Design of an antibody Fv against a Thermicanus WYL domain-containing protein

Target, the WYL domain-containing protein from Thermicanus: MRVLLRKALSQQRPIEVIYLDEKGLLTQRVIQVYHFDETHLFGYCFLRREPRTFRLDRILAMTETGKKRSKKIPV

Starting Fv, numbered sequentially along VH and VL: VH: EVQLQQSGAELVRPGASVKLSCTASGFTFTFYAMHWVKQRPEQGLEWIGRIYPGLGDTRYAPKFQDKATITADTSSNTAYLQLSSLTSEDTAVYYCTRESDDSGDELAYWGQGTTLTVSS VL: DIQMTQTTSSLSASLGDRVTISCRASQDIDGELNWYQQKPDGTVKLLIYYANKLQSGVPSRFSGSGSGTDYSLTISNLEQEDIATYFCQQARGSPWTFGGGTKLEIK

Structure prediction before any mutation:
């Protein structure tokens, strides 16, 4: 995971993740990574169309391909 | 431990401007949106807007678009709410808040509030 | 804007009681509903998010329920520290909006 995040950040490429959100729902997200640390990832979420922070321990799968989804009006 | 420390009470005259502050500690300031909420006894709680300090990206409720300016200083971990052209309707307690750890749609952490009194 | 209505502005109950506070949205908010507690000293805490999820550190006597437009907060085994005003808030649409609050007093 961390190796792929460093690669995506350096190459300015989106990643695609399967994320377990706070509601207990699994969602597919495309994220443009801005930065990360040992526990969290901050990036632009194309599903939400806004910046968001993700817990790394809730990312169940990660790849370097991107897809766009939109579900609700962001705040 | 997440802490949001707000500036002290303000007494200002109508027509003036004021800048309220909220200093954050216990988390990486650039990872989370900082929100401001207004509370008047008869109007309840009103969401003013939010900023992502790392990007400077802001969003406001339409009611506050021409009243409020939200800024942040990442070197001091401080968010600001500036209110312009003050009237008696701006007399309220103002809270700064931080979103949840994974950027959920809830206001997980709250400052102690700052009382603003606009008095002629 | 999505209007949030708490029809009960104040409520009196005894220690140990089970209390239910209601909140209604002007349109379907798909469970995007949070509950906050404001103590008399002004301290605000998140209690419940996404209609029925308990925030970390909140006692299990607090629970949330509802769907669509109708939501409720239940406090079982009421304690002295539960003297507060309770607000619902929708996170479905911008701007986020709050209910008018329900003030809980213990007698």
């Amino acid at each position: 995971m961390r190796v792929l995040l460093r690669k995506a950040l350096s190459q300015q490429r989106p990643i695609e993740v399967i994320y377990l959100d706070e509601k207990g729902l699994l969602t597919q997200r495309v994220i443009q990574v801005y930065h990360f640390d040992e526990t969290h990832l901050f990036g632009y979420c194309f599903l939400r169309r806004e910046p968001r922070t993700f817990r790394l321990d809730r990312i169940l799968a990660m790849t370097e391909t991107g897809k766009k989804r939109s579900k609700k009006i962001p705040v | 431990e997440v802490q949001l420390q707000q500036s002290g009470a303000e007494l200002v005259r109508p027509g003036a401007s004021v800048k309220l502050s909220c200093t954050a500690s216990g988390f990486t300031f650039t990872f989370y949106a900082m929100h401001w909420v207004k509370q008047r006894p008869e109007q309840g709680l009103e969401w003013i807007g939010r900023i992502y300090p790392g990007l400077g990206d802001t969003r406001y409720a339409p009611k506050f678009q021409d009243k409020a300016t939200i800024t942040a200083d990442t070197s001091s971990n401080t968010a600001y709410l500036q209110l312009s052209s003050l009237t008696s309707e701006d007399t309220a307690v103002y809270y700064c808040t931080r979103e949840s750890d994974d950027s959920g749609d809830e206001l997980a952490y709250w400052g102690q509030g700052t009382t603003l009194t606009v008095s002629s | 804007d999505i209007q949030m209505t708490q029809t009960t502005s104040s409520l009196s109950a005894s220690l140990g009681d089970r209390v239910t506070i209601s909140c209604r949205a002007s349109q379907d908010i798909d469970g995007e509903l949070n509950w906050y507690q404001q103590k008399p000293d002004g301290t605000v805490k998140l209690l419940i998010y996404y209609a029925n999820k308990l925030q970390s550190g909140v006692p299990s006597r607090f629970s949330g329920s509802g769907s669509g437009t109708d939501y409720s907060l239940t406090i079982s085994n009421l304690e002295q520290e539960d003297i507060a005003t309770y607000f619902c808030q929708q996170a479905r649409g911008s701007p986020w909006t709050f209910g008018g609050g329900t003030k809980l007093e213990i007698k």

All structures and outcomes here are computed predictions that have not been tested experimentally.

Step 1. VH F31Y adds a hydroxyl to a CDR-H1 ring. The starting design has no reliable pose, so its contacts are unknown. Of the two, the starting design is the better predicted binder. The variant also lacks a reliable pose, leaving the loss unexplained.

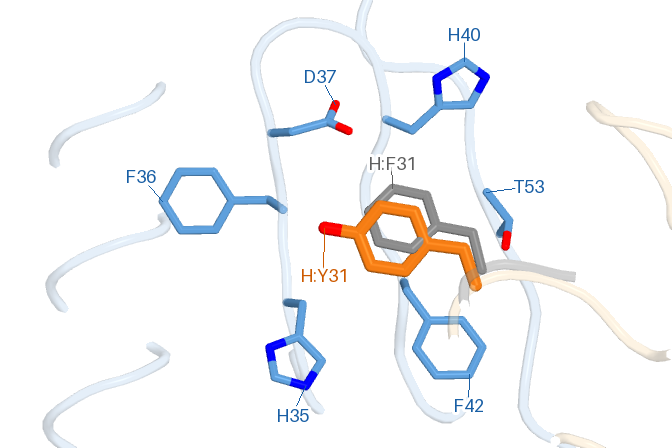
VH F31Y near target H35, F36, D37, H40, F42 and T53, with the old side chain gray, the new one orange and target residues blue. Here and below, any dashes link polar atoms that lie close in one sampled model; the description keeps to bonds found in a majority of the models.

Step 2. VH Y32H + VL Y49R + VL Y50R replaces three tyrosines, in CDR-H1, the framework and CDR-L2, whose partners are unknown. The modelled interaction loses strength against the running best. The pose remains uncertain, and no single swap can be blamed.

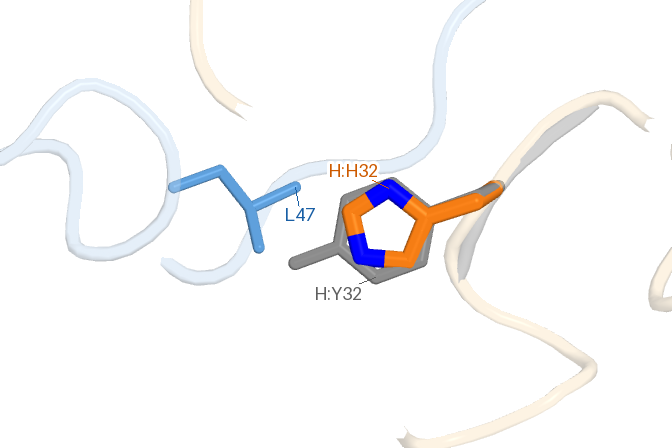
VH Y32H near target L47, with the old binder overlaid on the new pose.

Step 3. VL Y50E puts an acid in place of the CDR-L2 tyrosine. With it, the predicted complex seems more loosely bound. There are no dependable contacts to say why.

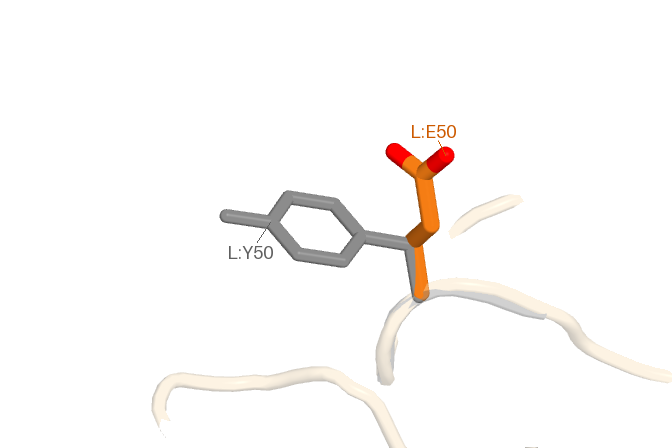
VL Y50E, with the old binder overlaid on the new pose and no target residue close enough to draw.

Step 4. VH D105E lengthens a CDR-H3 acid with no assignable partner. Neither the running best nor the variant is clearly the better predicted binder. The pose is still unsettled, and the starting design stays.

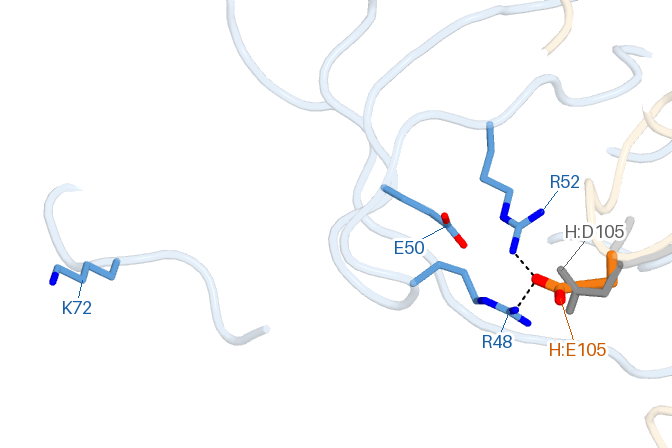
VH D105E near target R48, E50, R52 and K72.

Step 5. VH T30I + VH R59G + VL Y49V alters CDR-H1, CDR-H2 and the framework, again at residues with unknown contacts. The computed interaction weakens against the running best. Without a credible pose, the cause is unclear.

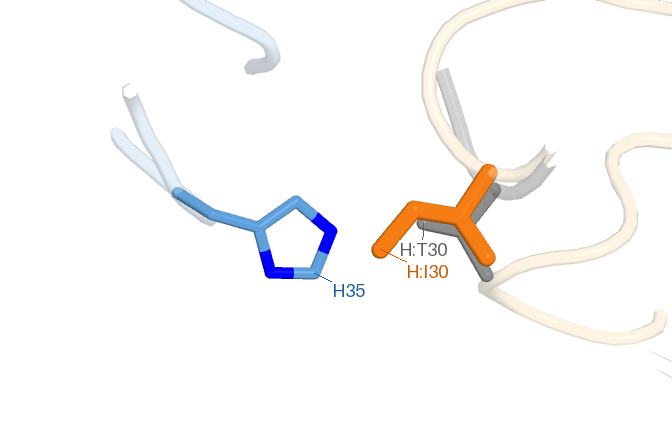
VH T30I near target H35.

Step 6. VH D102S + VH S103D + VL K53R moves an acid one place along CDR-H3 and exchanges a base in CDR-L2. None of the old residues has an assignable partner. The predicted complex seems far more tightly bound, and the variant becomes the running best.

A defined pose now appears. VH D103 forms salt bridges with target R29, R48 and R52, makes backbone hydrogen bonds with target R48 and T53, and rests against target F54. VH S102 lies on target R55, and VL R53 hydrogen-bonds to the target K23 backbone. An acid placed among three arginines is a plausible anchor, although this step does not separate the swaps.

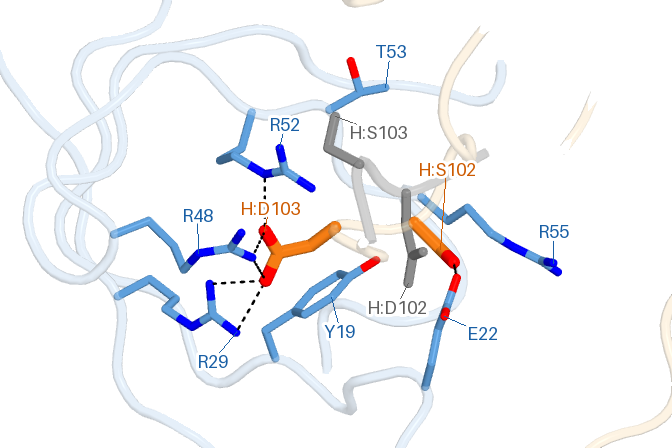
VH D102S + VH S103D among target Y19, E22, R29, R48, R52, T53 and R55.

Step 7. VH Y52H replaces a CDR-H2 tyrosine that sits against target F42 and P51 and hydrogen-bonds to target R52 and the P51 backbone. Of the two designs, the running best is predicted to bind better. VH H52 makes only a hydrogen bond to target T53, the pose shifts, and VH F31 leaves target H35, F36 and T53. The larger ring probably helps hold the Fv in register.

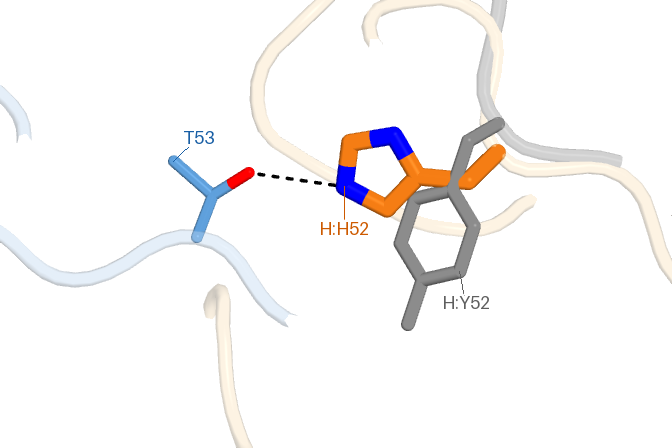
VH Y52H near target T53, with the old binder overlaid on the new pose.

Step 8. VH Y32F removes the hydroxyl from a ring lying against target T53. The modelled interaction gains strength, and the swap is kept. VH F32 retains that contact and adds target H40, suggesting that a plain ring settles better against these strands.

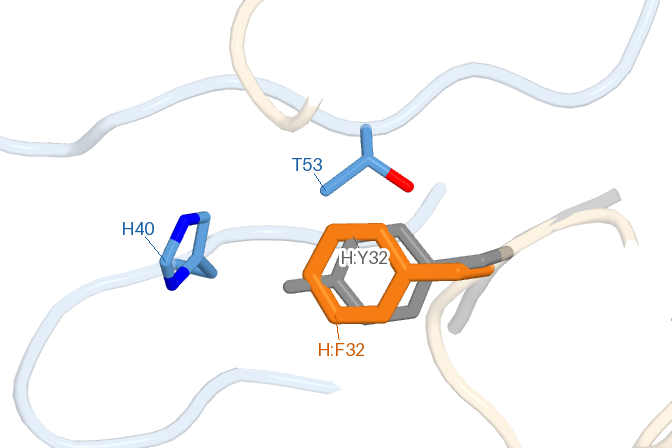
VH Y32F beside target H40 and T53.

Step 9. In VH F31K + VH D105N + VL Y49P, the phenylalanine covers target H35, F36, D37, H40 and F42. The aspartate pairs with target R48 and R52 while lying near target E50, and the tyrosine touches target E22. The predicted complex seems far more loosely bound.

VH K31 gains a salt bridge to target D37 but leaves target F36, H40 and F42. VH N105 only grazes the arginines, and VL P49 has no lasting contact. Lost packing and lost charge pairing may both contribute.

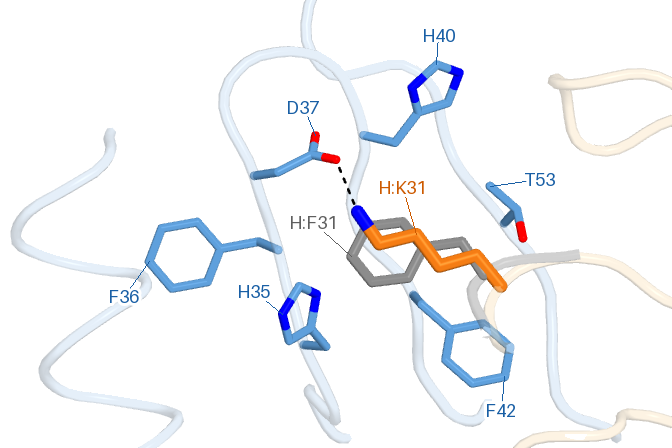
VH F31K near target H35, F36, D37, H40, F42 and T53.

Step 10. VH R50L + VH S100R + VH D103K replaces a CDR-H2 arginine paired with target E50, a CDR-H3 serine brushing target E22, and the acid among the target arginines. The running best is by far the better predicted binder. The variant has no reliable pose. Lysine would probably be repelled by those arginines, though the other swaps may share the blame.

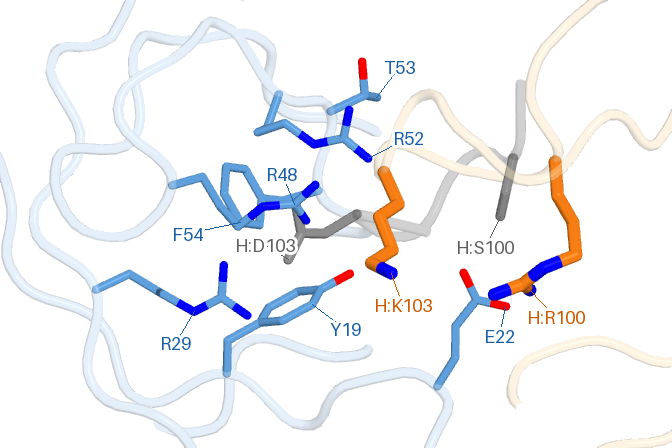
VH D103K + VH S100R near target E22, R29, R48 and R52, with the variant overlaid on the earlier pose.

Step 11. VH F31L exchanges the ring covering target H35, F36, D37, H40 and F42 for a smaller, branched side chain. The computed interaction strengthens, giving a new running best. VH L31 keeps all these neighbours except H40, and retains a backbone hydrogen bond to target T53. VH D101 gains a main-chain hydrogen bond with target R55, and VH S102 now hydrogen-bonds to target Y19. Leucine may preserve the packing while letting CDR-H3 seat better.

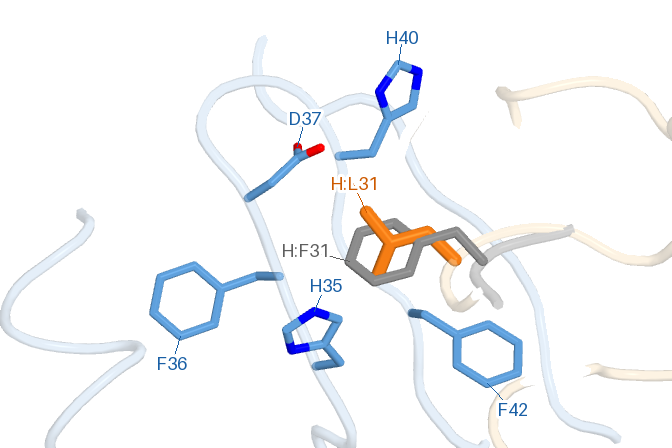
VH F31L near target H35, F36, D37, H40 and F42.

Step 12. VH T28Q lengthens a CDR-H1 residue that hydrogen-bonds to target D37. With it, the modelled complex seems more loosely bound. Glutamine scarcely reaches that loop residue, and the bond from VH S102 to target Y19 also goes. The short threonine probably places its donor at the right distance.

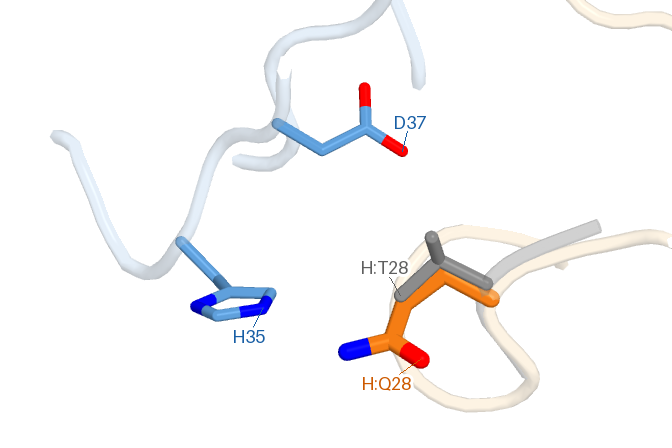
VH T28Q near target H35 and D37.

Step 13. VH G104A adds a methyl to a CDR-H3 residue whose backbone hydrogen-bonds to target R52. The running best is predicted to be much the better binder. VH A104 loses this bond, and the bonds from VH D101 and VH S102 to target R55 and Y19 disappear. The loop likely needs the small size or backbone freedom of glycine.

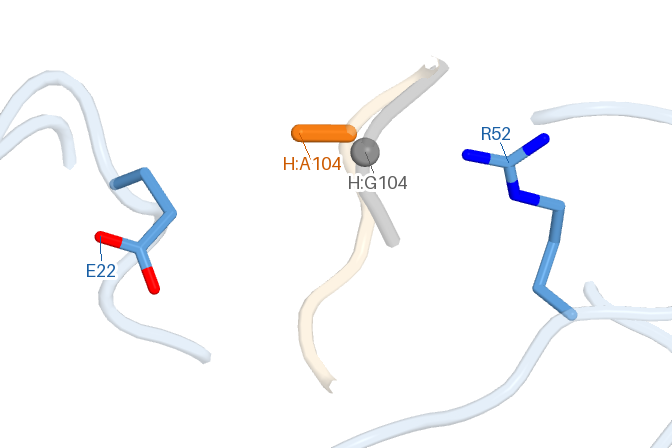
VH G104A near target E22 and R52.

Step 14. VH D105R reverses a charge paired with target R48 and R52. The predicted interaction loses strength against the running best. VH R105 forms a salt bridge with target E50 but brings its positive charge close to target R52, which also loses its pairing with VH E99. The new bridge apparently cannot repay those lost.

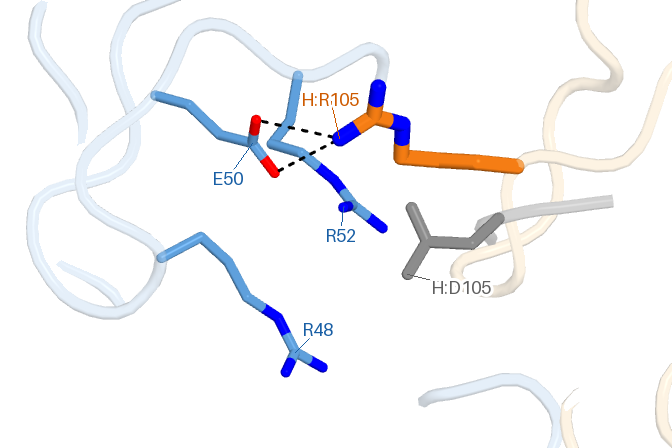
VH D105R near target R48, E50 and R52.

Step 15. VL R53L replaces the arginine that leans on target K23 and hydrogen-bonds to its backbone. The modelled complex seems about as tightly bound, and the running best stays. VL L53 lies against target E22 and K23, while VH S102 and VL Y49 gain hydrogen bonds to target E22. These contacts may offset the lost bond.

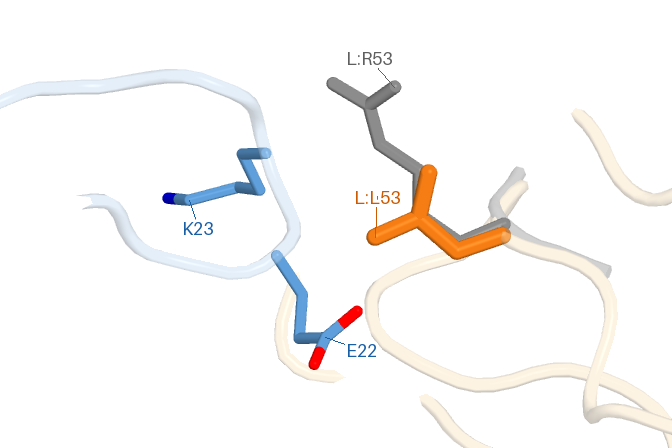
VL R53L beside target E22 and K23.

Step 16. VH D103S restores the original serine in place of the acid bridging target R29, R48 and R52. Of the two, the running best is the far better predicted binder. VH S103 touches target E22 and bonds through its backbone to target R52, but all the salt bridges at this position vanish. This single reversal supports VH D103 as a major source of the gain in step 6.

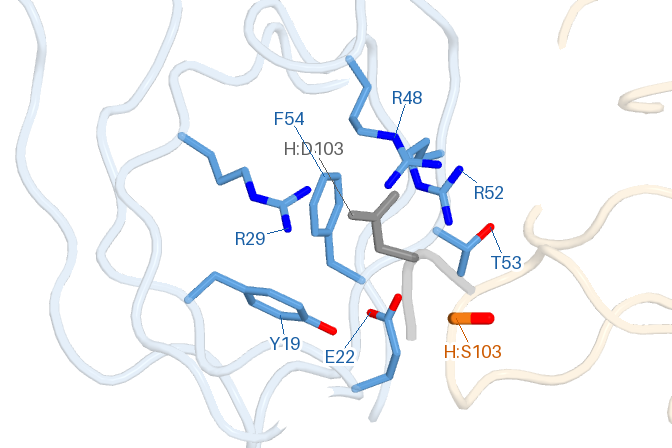
VH D103S near target E22, R29, R48, R52, T53 and F54.

Step 17. In VH E99I + VL E32K + VL Y50E, the CDR-H3 glutamate pairs with target R52, the CDR-L1 glutamate has no lasting contact, and the tyrosine rests on target K23. The computed interaction gains strength, and all three swaps are kept.

VL E50 adds a salt bridge to its contact with target K23, while VH T30 and VL Y49 gain hydrogen bonds to target H35 and E22, respectively. However, VH I99 makes no steady contact, and VL K32 sits near the like charges of target K23 and R48, so the contacts explain the gain only partly. VL Y50E alone was unfavorable in step 3, before a pose was established, so any benefit from it appears to depend on context.

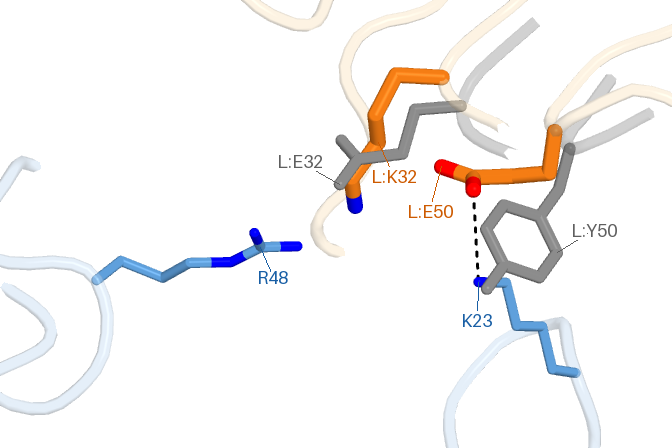
VL Y50E + VL E32K near target K23 and R48.

The best design overall carries VH F31L + Y32F + E99I + D102S + S103D and VL E32K + Y50E + K53R. It has a confidently modelled interface and is predicted to bind far better than the start.

Final Fv: VH: EVQLQQSGAELVRPGASVKLSCTASGFTFTLFAMHWVKQRPEQGLEWIGRIYPGLGDTRYAPKFQDKATITADTSSNTAYLQLSSLTSEDTAVYYCTRISDSDGDELAYWGQGTTLTVSS VL: DIQMTQTTSSLSASLGDRVTISCRASQDIDGKLNWYQQKPDGTVKLLIYEANRLQSGVPSRFSGSGSGTDYSLTISNLEQEDIATYFCQQARGSPWTFGGGTKLEIK

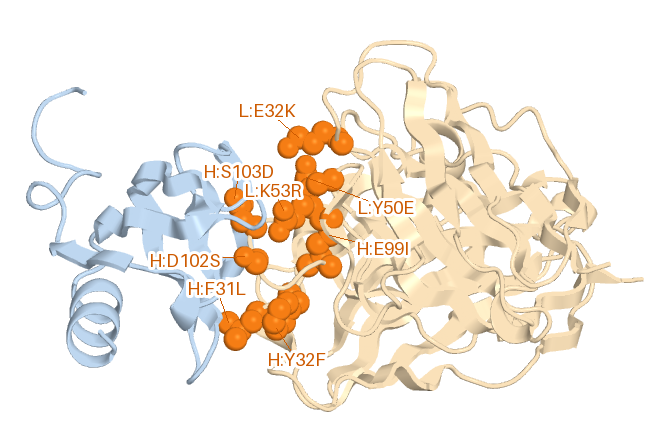
The final complex, with the target pale blue, the binder pale orange and side chains that differ from the start shown as orange spheres.

The predictions favor an acidic CDR-H3 facing target R29, R48 and R52, with aspartate at VH 103, glycine at VH 104 and another aspartate at VH 105. On the neighbouring strand surface around target H35, F36, H40, F42 and P51, they favor leucine at VH 31, phenylalanine at VH 32 and tyrosine at VH 52. A short hydrogen-bond donor at VH 28 suits target D37. Near target E22 and K23, VL 53 accepts arginine or leucine, and glutamate at VL 50 offers a salt bridge whose separate value is unresolved.

The predictions disfavor removing the charge at VH 103, placing bases against the target arginines from CDR-H3, adding even a methyl at VH 104, shrinking the VH 52 ring to histidine, or lengthening VH 28 to glutamine.